Designing a minibinder against a tick AMP-binding enzyme domain

The target is an AMP-binding enzyme C-terminal domain-containing protein from hard ticks (Ixodidae), and the sequence used may be just one domain of it. The site spans a strand near its C-terminus, the preceding helix, and neighbouring loops and strands.

Target sequence: MDNQVVPAEVEEILQQHPDVLQAAVVGIPHAEYGEAARAFVVLKEGVPLTTEAQVESKKRQLMEYMESLVSTPKQLHGGVEFVAAIPQTDTAKHNRRQLREAYLQKTDPESVLKETE

Starting binder, 94 residues: GSEKHKITVSLHLLRDEDGEPYFLVMLEVNGVMLWMDVNAKKVEEFTEEKFMEDTKEFLKKIGNEKLYEERKDEFKEFYKLMKEEMEKRAKELQ

The two are predicted to dock like this:
């Protein structure tokens, strides 16, 4: 019944994208799929992310890249988040637990201390 | 005129796999995230100098160093808010 995410497979395909320096993928809860892939992506230097429009456009581009290459269960139905760095464990592997926790905490509006425009 | 920018700062108290407490600092600029981990038992290591330097490097990496210079005082205000909340929550752990 539930779709299970295989992070390493999705990460490998994402990292073949010419603008992607690193990718870490975690499964997050999803109402339709049970579990959906969410990608945390570090882009290569020189790829501008200076405006909301540029960021949203690049997220869409990466989602479409995956849609063109993989079957529906492996697509990024959990979205894309651009990050400055991907946290690592003591053994220099992606700290997927921390990434999943950060995503879940992000949905809590009480955690926001300040937001400006 | 300057472009519209959305800047969000949040703080989370979490526990790692060993049950040890840490703060996750999240600074989001226009949908790009900077995360900083702070040992909840060593909050003095999270200094204004370190935060400002990390923020500047982050903004430079995403091509927005101009934003750092334009809003430097605002980033200092973010640090003060986060540090006050960290110290409060760290006392509650004792």
């Amino acid at each position: 019944m539930d779709n299970q995410v295989v992070p390493a497979e999705v990460e490998e395909i994402l990292q073949q994208h010419p603008d992607v320096l690193q990718a870490a993928v975690v499964g997050i809860p999803h109402a339709e799929y049970g579990e959906a892939a969410r990608a945390f992506v570090v882009l290569k230097e020189g790829v501008p992310l200076t405006t909301e429009a540029q960021v949203e456009s690049k997220k869409r581009q990466l989602m479409e890249y995956m849609e063109s290459l993989v079957s529906t269960p492996k697509q990024l139905h959990g979205g894309v988040e651009f990050v400055a760095a991907i946290p690592q464990t003591d053994t220099a592997k992606h700290n997927r637990r921390q990434l999943r926790e950060a995503y879940l905490q992000k949905t809590d509006p009480e955690s926001v201390l300040k937001e400006t425009e | 005129g300057s472009e519209k920018h959305k800047i969000t700062v949040s703080l989370h108290l979490l526990r790692d796999e060993d049950g040890e407490p840490y703060f996750l600092v999240m600074l989001e600029v226009n949908g790009v995230m900077l995360w900083m981990d702070v040992n909840a038992k060593k909050v003095e290591e999270f200094t204004e100098e370190k935060f400002m330097e990390d923020t500047k490097e982050f903004l430079k990496k995403i091509g927005n160093e101009k934003l750092y210079e334009e809003r430097k005082d605002e980033f200092k205000e973010f640090y003060k808010l986060m540090k006050e909340e960290m110290e409060k929550r760290a006392k509650e752990l004792q």

The binder's first strand pairs with target residues S111 to T116, its second lies against target A102 and K106, and its third forms backbone hydrogen bonds with target F82 and A84. All structures and effects on binding here are computed with a model, not measured. Each mutant is made from the best design so far and compared with it. Residues belong to the binder unless marked as the target's.

1. What does E3L/N30S do to the starting design? Prediction: it is very harmful. N30 hydrogen-bonds to the backbone of target T50 and rests against target T51 and E52, whereas the shorter serine only grazes them. Position 3 hardly reaches the target either way, so N30S is the likelier cause.

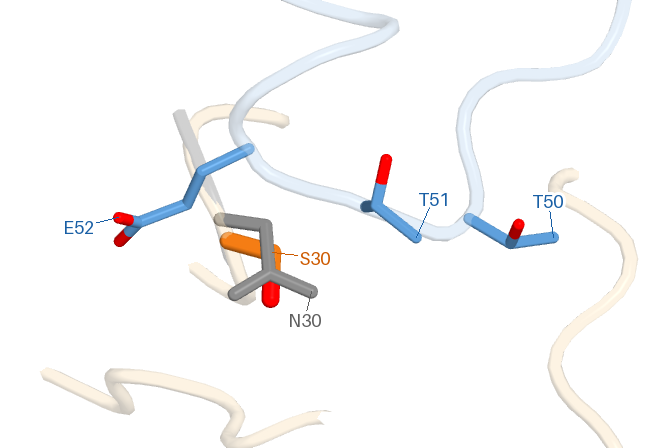
N30S is shown with the old side chain gray, the new one orange, and target T50, T51 and E52 blue. Here and below, any dashes link polar atoms that lie close in one sampled model; the text counts only contacts that most of the models share.

2. How does R15Q/E28D fare? Prediction: the pair is harmless, with no real change. Aspartate keeps glutamate's salt bridge to target K106, along with its proximity to the like-charged target E81. Q15 loses a backbone hydrogen bond to target R97, apparently at little cost.

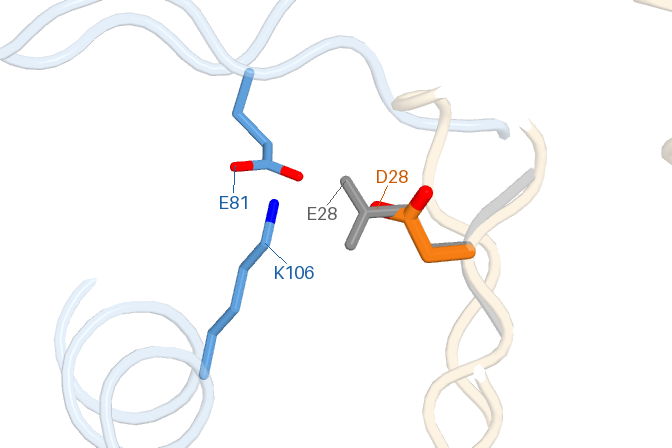
E28D appears with target E81 and K106.

3. What about L11T/G31I? Prediction: this mutant is very harmful. No reliable pose emerges, so any explanation is tentative. Threonine may weaken the nonpolar contact of L11 with target L113, or isoleucine may strain a loop where glycine lies near target V55, K59 and F82.

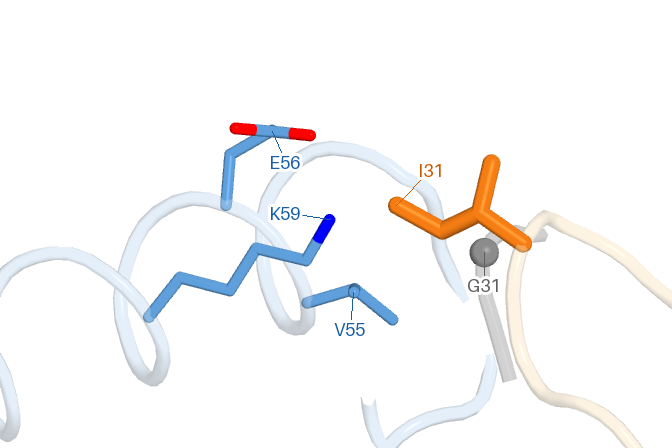
G31I is drawn with target V55, E56 and K59.

4. What follows from F58K/G63L? Prediction: the effect is strongly harmful. Lysine still meets target A84, and L63 adds contact with target L49 and T50, but N30 loses its contact with target T51. Placing a charge against alanine may be costly, as may replacing a flexible loop glycine.

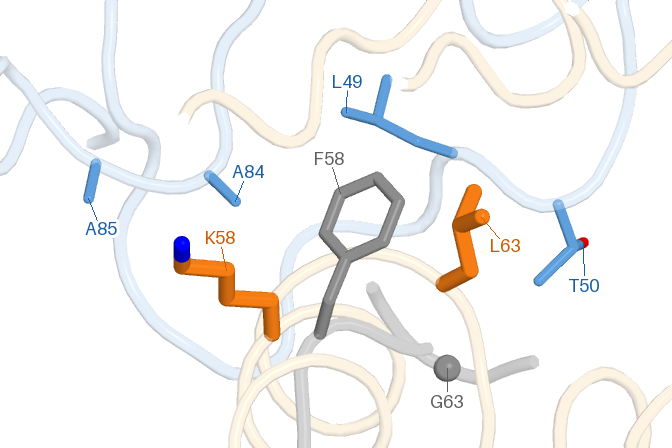
F58K/G63L is shown with target L49, T50, A84 and A85.

5. How does the first strand respond to T8S/V9P? Prediction: the change is harmful. V9's backbone hydrogen bonds to target L113 and K114 disappear, as does L11's to target S111. Proline has no amide hydrogen, which plausibly disrupts the pairing, though serine also gives up threonine's contact with target V112.

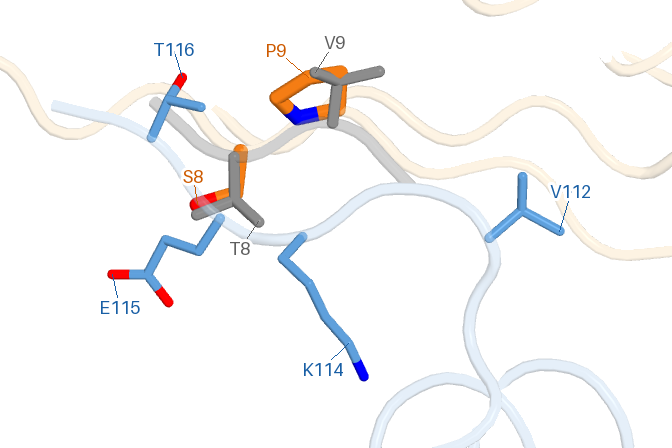
T8S/V9P appears with target V112, K114, E115 and T116.

6. What would you expect of T8R/N30L? Prediction: it is very harmful. R8 gains a salt bridge to target E115, but leucine cannot make asparagine's side-chain hydrogen bond to the backbone of target T50. As in mutant 1, suspicion falls on losing N30, although neither mutant isolates it.

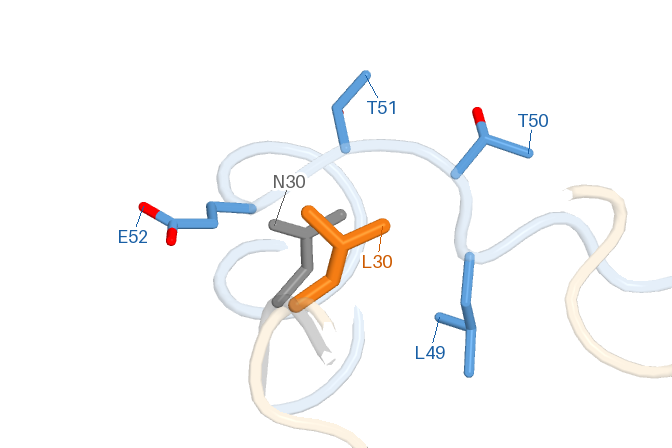
N30L is drawn with target L49, T50, T51 and E52.

7. Where does K6E/R15W lead? Prediction: these substitutions are harmful. K6 lies against target E52 and E115, so glutamate there puts a negative charge beside two others. W15 keeps the backbone hydrogen bond to target R97, leaving repulsion at position 6 as the simpler explanation.

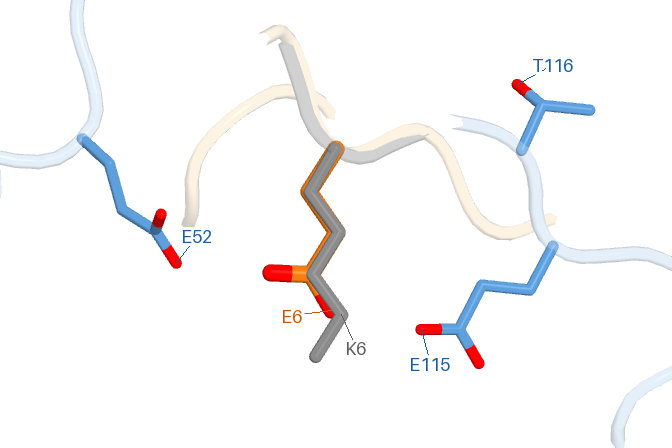
K6E is shown with target E52, E115 and T116.

8. What happens with H5P/E28D? Prediction: the combination is very harmful. D28 retains the salt bridge to target K106 and is tolerated in mutant 2, which points toward the proline. H5 only brushes the target, so the damage may be indirect: farther along, L11 loses its backbone bond to target S111.

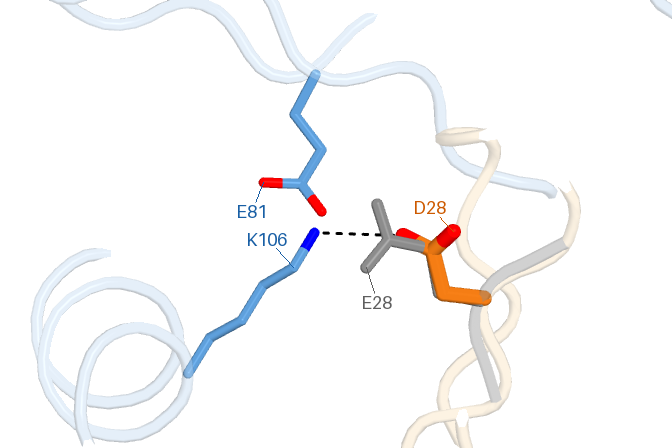
E28D is drawn with target E81 and K106.

9. How does L11F/M33I compare? Prediction: it is harmless, leaving things about level. F11 still covers target L113, while I33 trades contact with target V83 for target E81. Both keep their backbone hydrogen bonds, suggesting that these positions accept other hydrophobic shapes.

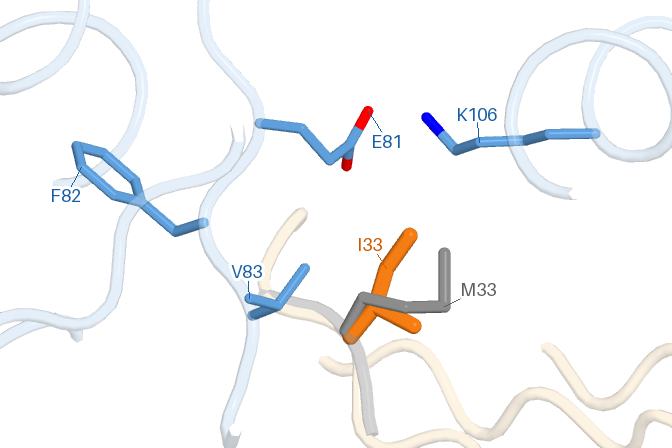
M33I appears with target E81, F82, V83 and K106.

10. What comes of H12T/L34F? Prediction: this mutant is harmless but offers no advantage. Threonine hydrogen-bonds to target Q105 and gives up histidine's contact with target S111. F34 reaches target A84, which leucine scarcely meets. Gains and losses may simply cancel.

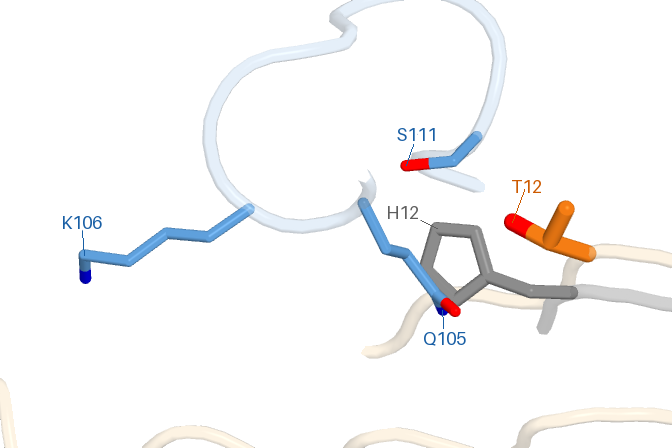
H12T is shown with target Q105, K106 and S111.

11. And E3K/M26V? Prediction: the pair is harmless, making little difference. The shorter valine loses methionine's contact with target K106, which H12 now meets, and K3 makes no lasting contact. Neither original side chain seems essential.

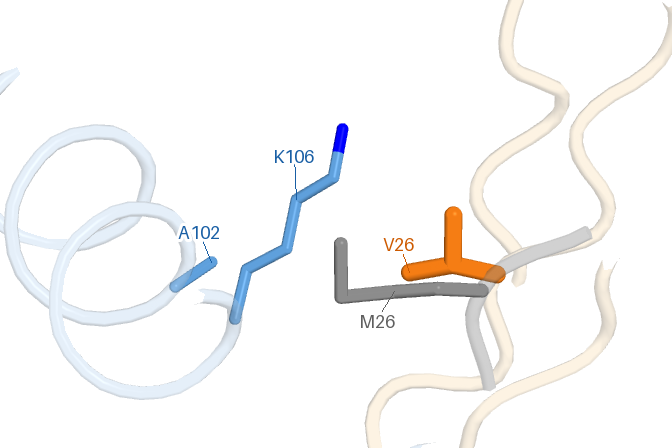
M26V is drawn with target A102 and K106.

12. What does L24M/D37N do? Prediction: it is helpful, and this mutant becomes the best design so far. Position 24 still lies against target A102, and position 37 still hydrogen-bonds to target Q98, so the contacts do not explain the gain. Methionine's flexibility or the removal of a charge could contribute. Both substitutions carry forward.

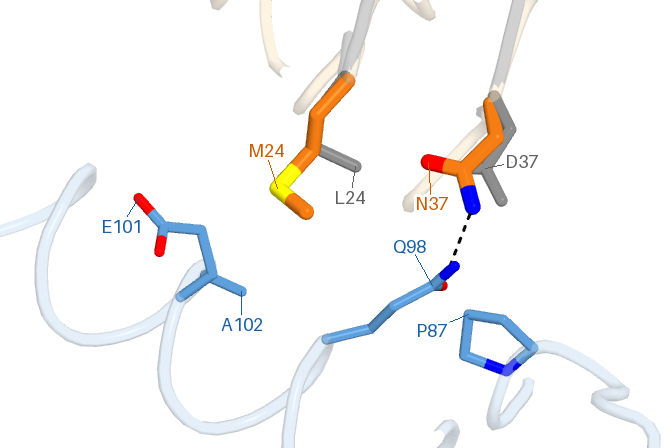
L24M/D37N appears with target P87, Q98, E101 and A102.

13. How does H12K/N64L fare? Prediction: the change is helpful, and both substitutions join the best design so far. Lysine gives up histidine's hydrogen bond to target Q105 but stays against it and reaches target D108 for a salt bridge. L64 remains against target T50 without asparagine's hydrogen bond, so that bond appears dispensable. The charge pair is an appealing explanation, but neither substitution is tested alone.

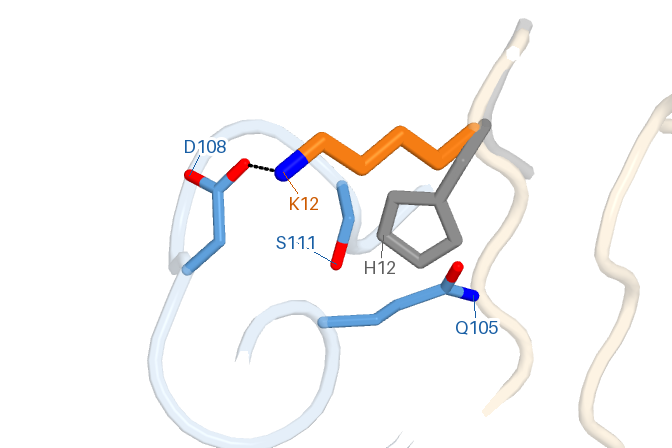
H12K is shown with target Q105, D108 and S111.

14. What would you expect of S10N/E28V? Prediction: it is harmless, with no clear shift. Like serine, N10 hydrogen-bonds to target Q105. Valine still touches target K106 but removes both the salt bridge to it and the like charge near target E81, effects that may offset each other.

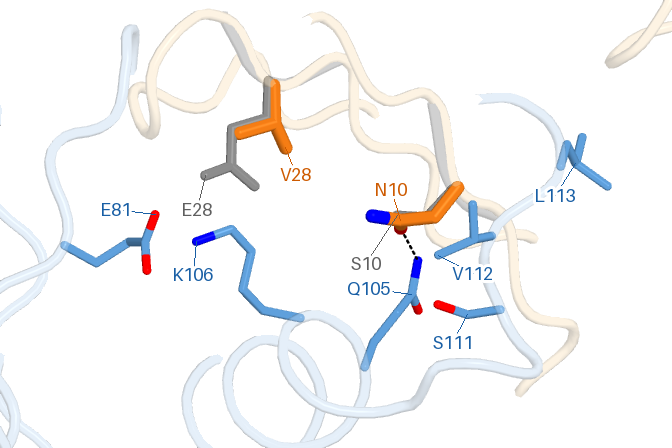
S10N/E28V is drawn with target E81, Q105, K106, S111, V112 and L113.

15. What follows from L11D/L64K? Prediction: this pair is harmful. Aspartate loses leucine's backbone bond to target S111 and its contact with target L113. K64 gains a hydrogen bond to the backbone of target T50 while N30 loses its own. A hydrophobic preference at position 11 would fit mutants 3 and 9 as well.

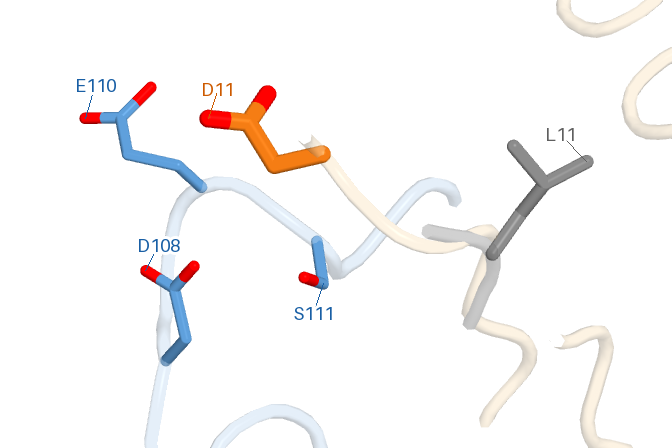
L11D is shown with target D108, E110 and S111, the old binder overlaid on the new pose.

16. Where does E17Y/L64F lead? Prediction: the result is very harmful. E17 lies against target K93, H94 and R97, a basic patch that should suit an acid, whereas tyrosine only skims target R97. F64 still meets target T50, but its bulk may disturb N30 and V32, which each lose contact nearby.

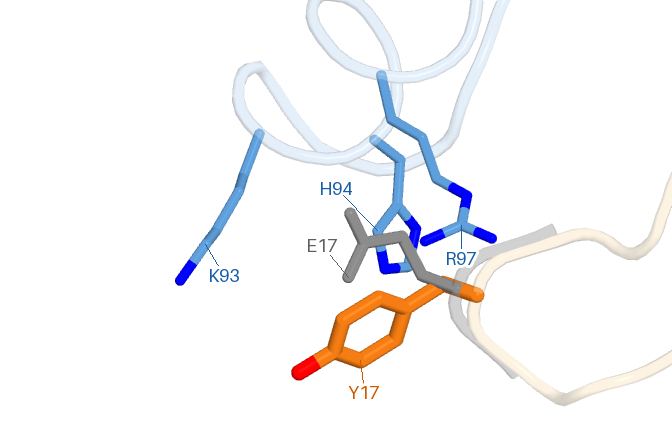
E17Y appears with target K93, H94 and R97.

17. What about E3S/E28Q? Prediction: these substitutions are harmless and change little. Glutamine replaces the salt bridge to target K106 with a hydrogen bond, and position 3 stays off the target. Again, a charge at position 28 looks optional.

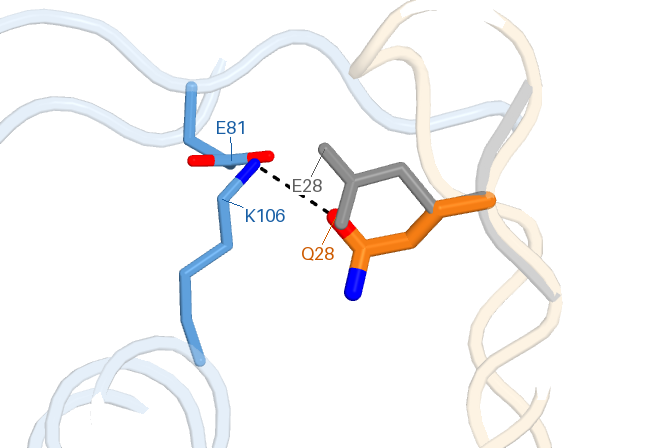
E28Q is drawn with target E81 and K106.

18. How does V9M/L34I compare? Prediction: it is harmful. M9 preserves the backbone bonds to target L113 and K114, and I34 gains contact with target A84. Elsewhere, M24 leaves target Q98 and N37 leaves target P87, but other contacts form, so there is no clear explanation.

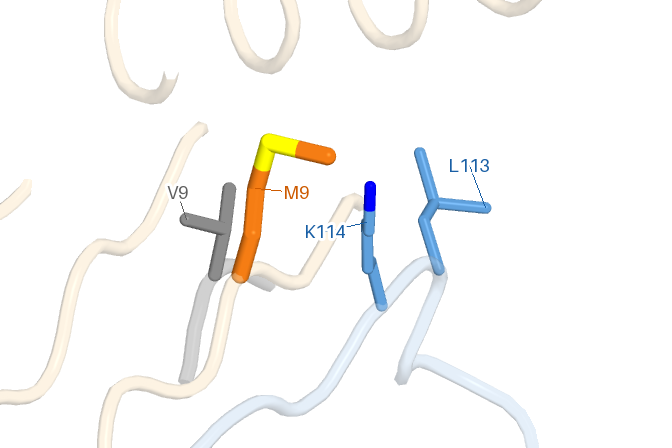
V9M is shown with target L113 and K114.

The best design overall is mutant 13, which carries H12K/L24M/D37N/N64L. It is predicted to bind far better than the start, and its interface is modelled with confidence.

Final sequence: GSEKHKITVSLKLLRDEDGEPYFMVMLEVNGVMLWMNVNAKKVEEFTEEKFMEDTKEFLKKIGLEKLYEERKDEFKEFYKLMKEEMEKRAKELQ

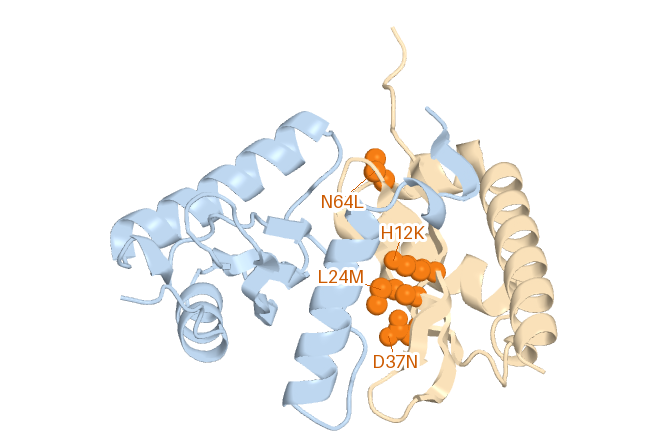
The final complex shows the target in pale blue, the binder in pale orange, and side chains that differ from the start as orange spheres.

What, then, does this target want from a binder? The predictions favor backbone pairing of I7, V9 and L11 with the target's C-terminal segment, and of position 33 with target F82 and A84. They favor a hydrophobic side chain at 11, lysine at 6 beside target E115, glutamate at 17 against the basic patch, and asparagine at 30 for the backbone of target T50. V32, W35 and F78 supply further nonpolar contact, though they are never varied.

The predicted gains come in pairs: methionine at 24 along the target helix with asparagine at 37 beside target Q98, and lysine at 12 near target D108 with leucine at 64 against target T50. Positions 26 and 28 appear forgiving. With the caution that every substitution is tried with a partner, the predictions favor avoiding proline in or just before the first strand, an acid at 6, polar residues at 11, lysine at 58, and bulky replacements for G31 and G63.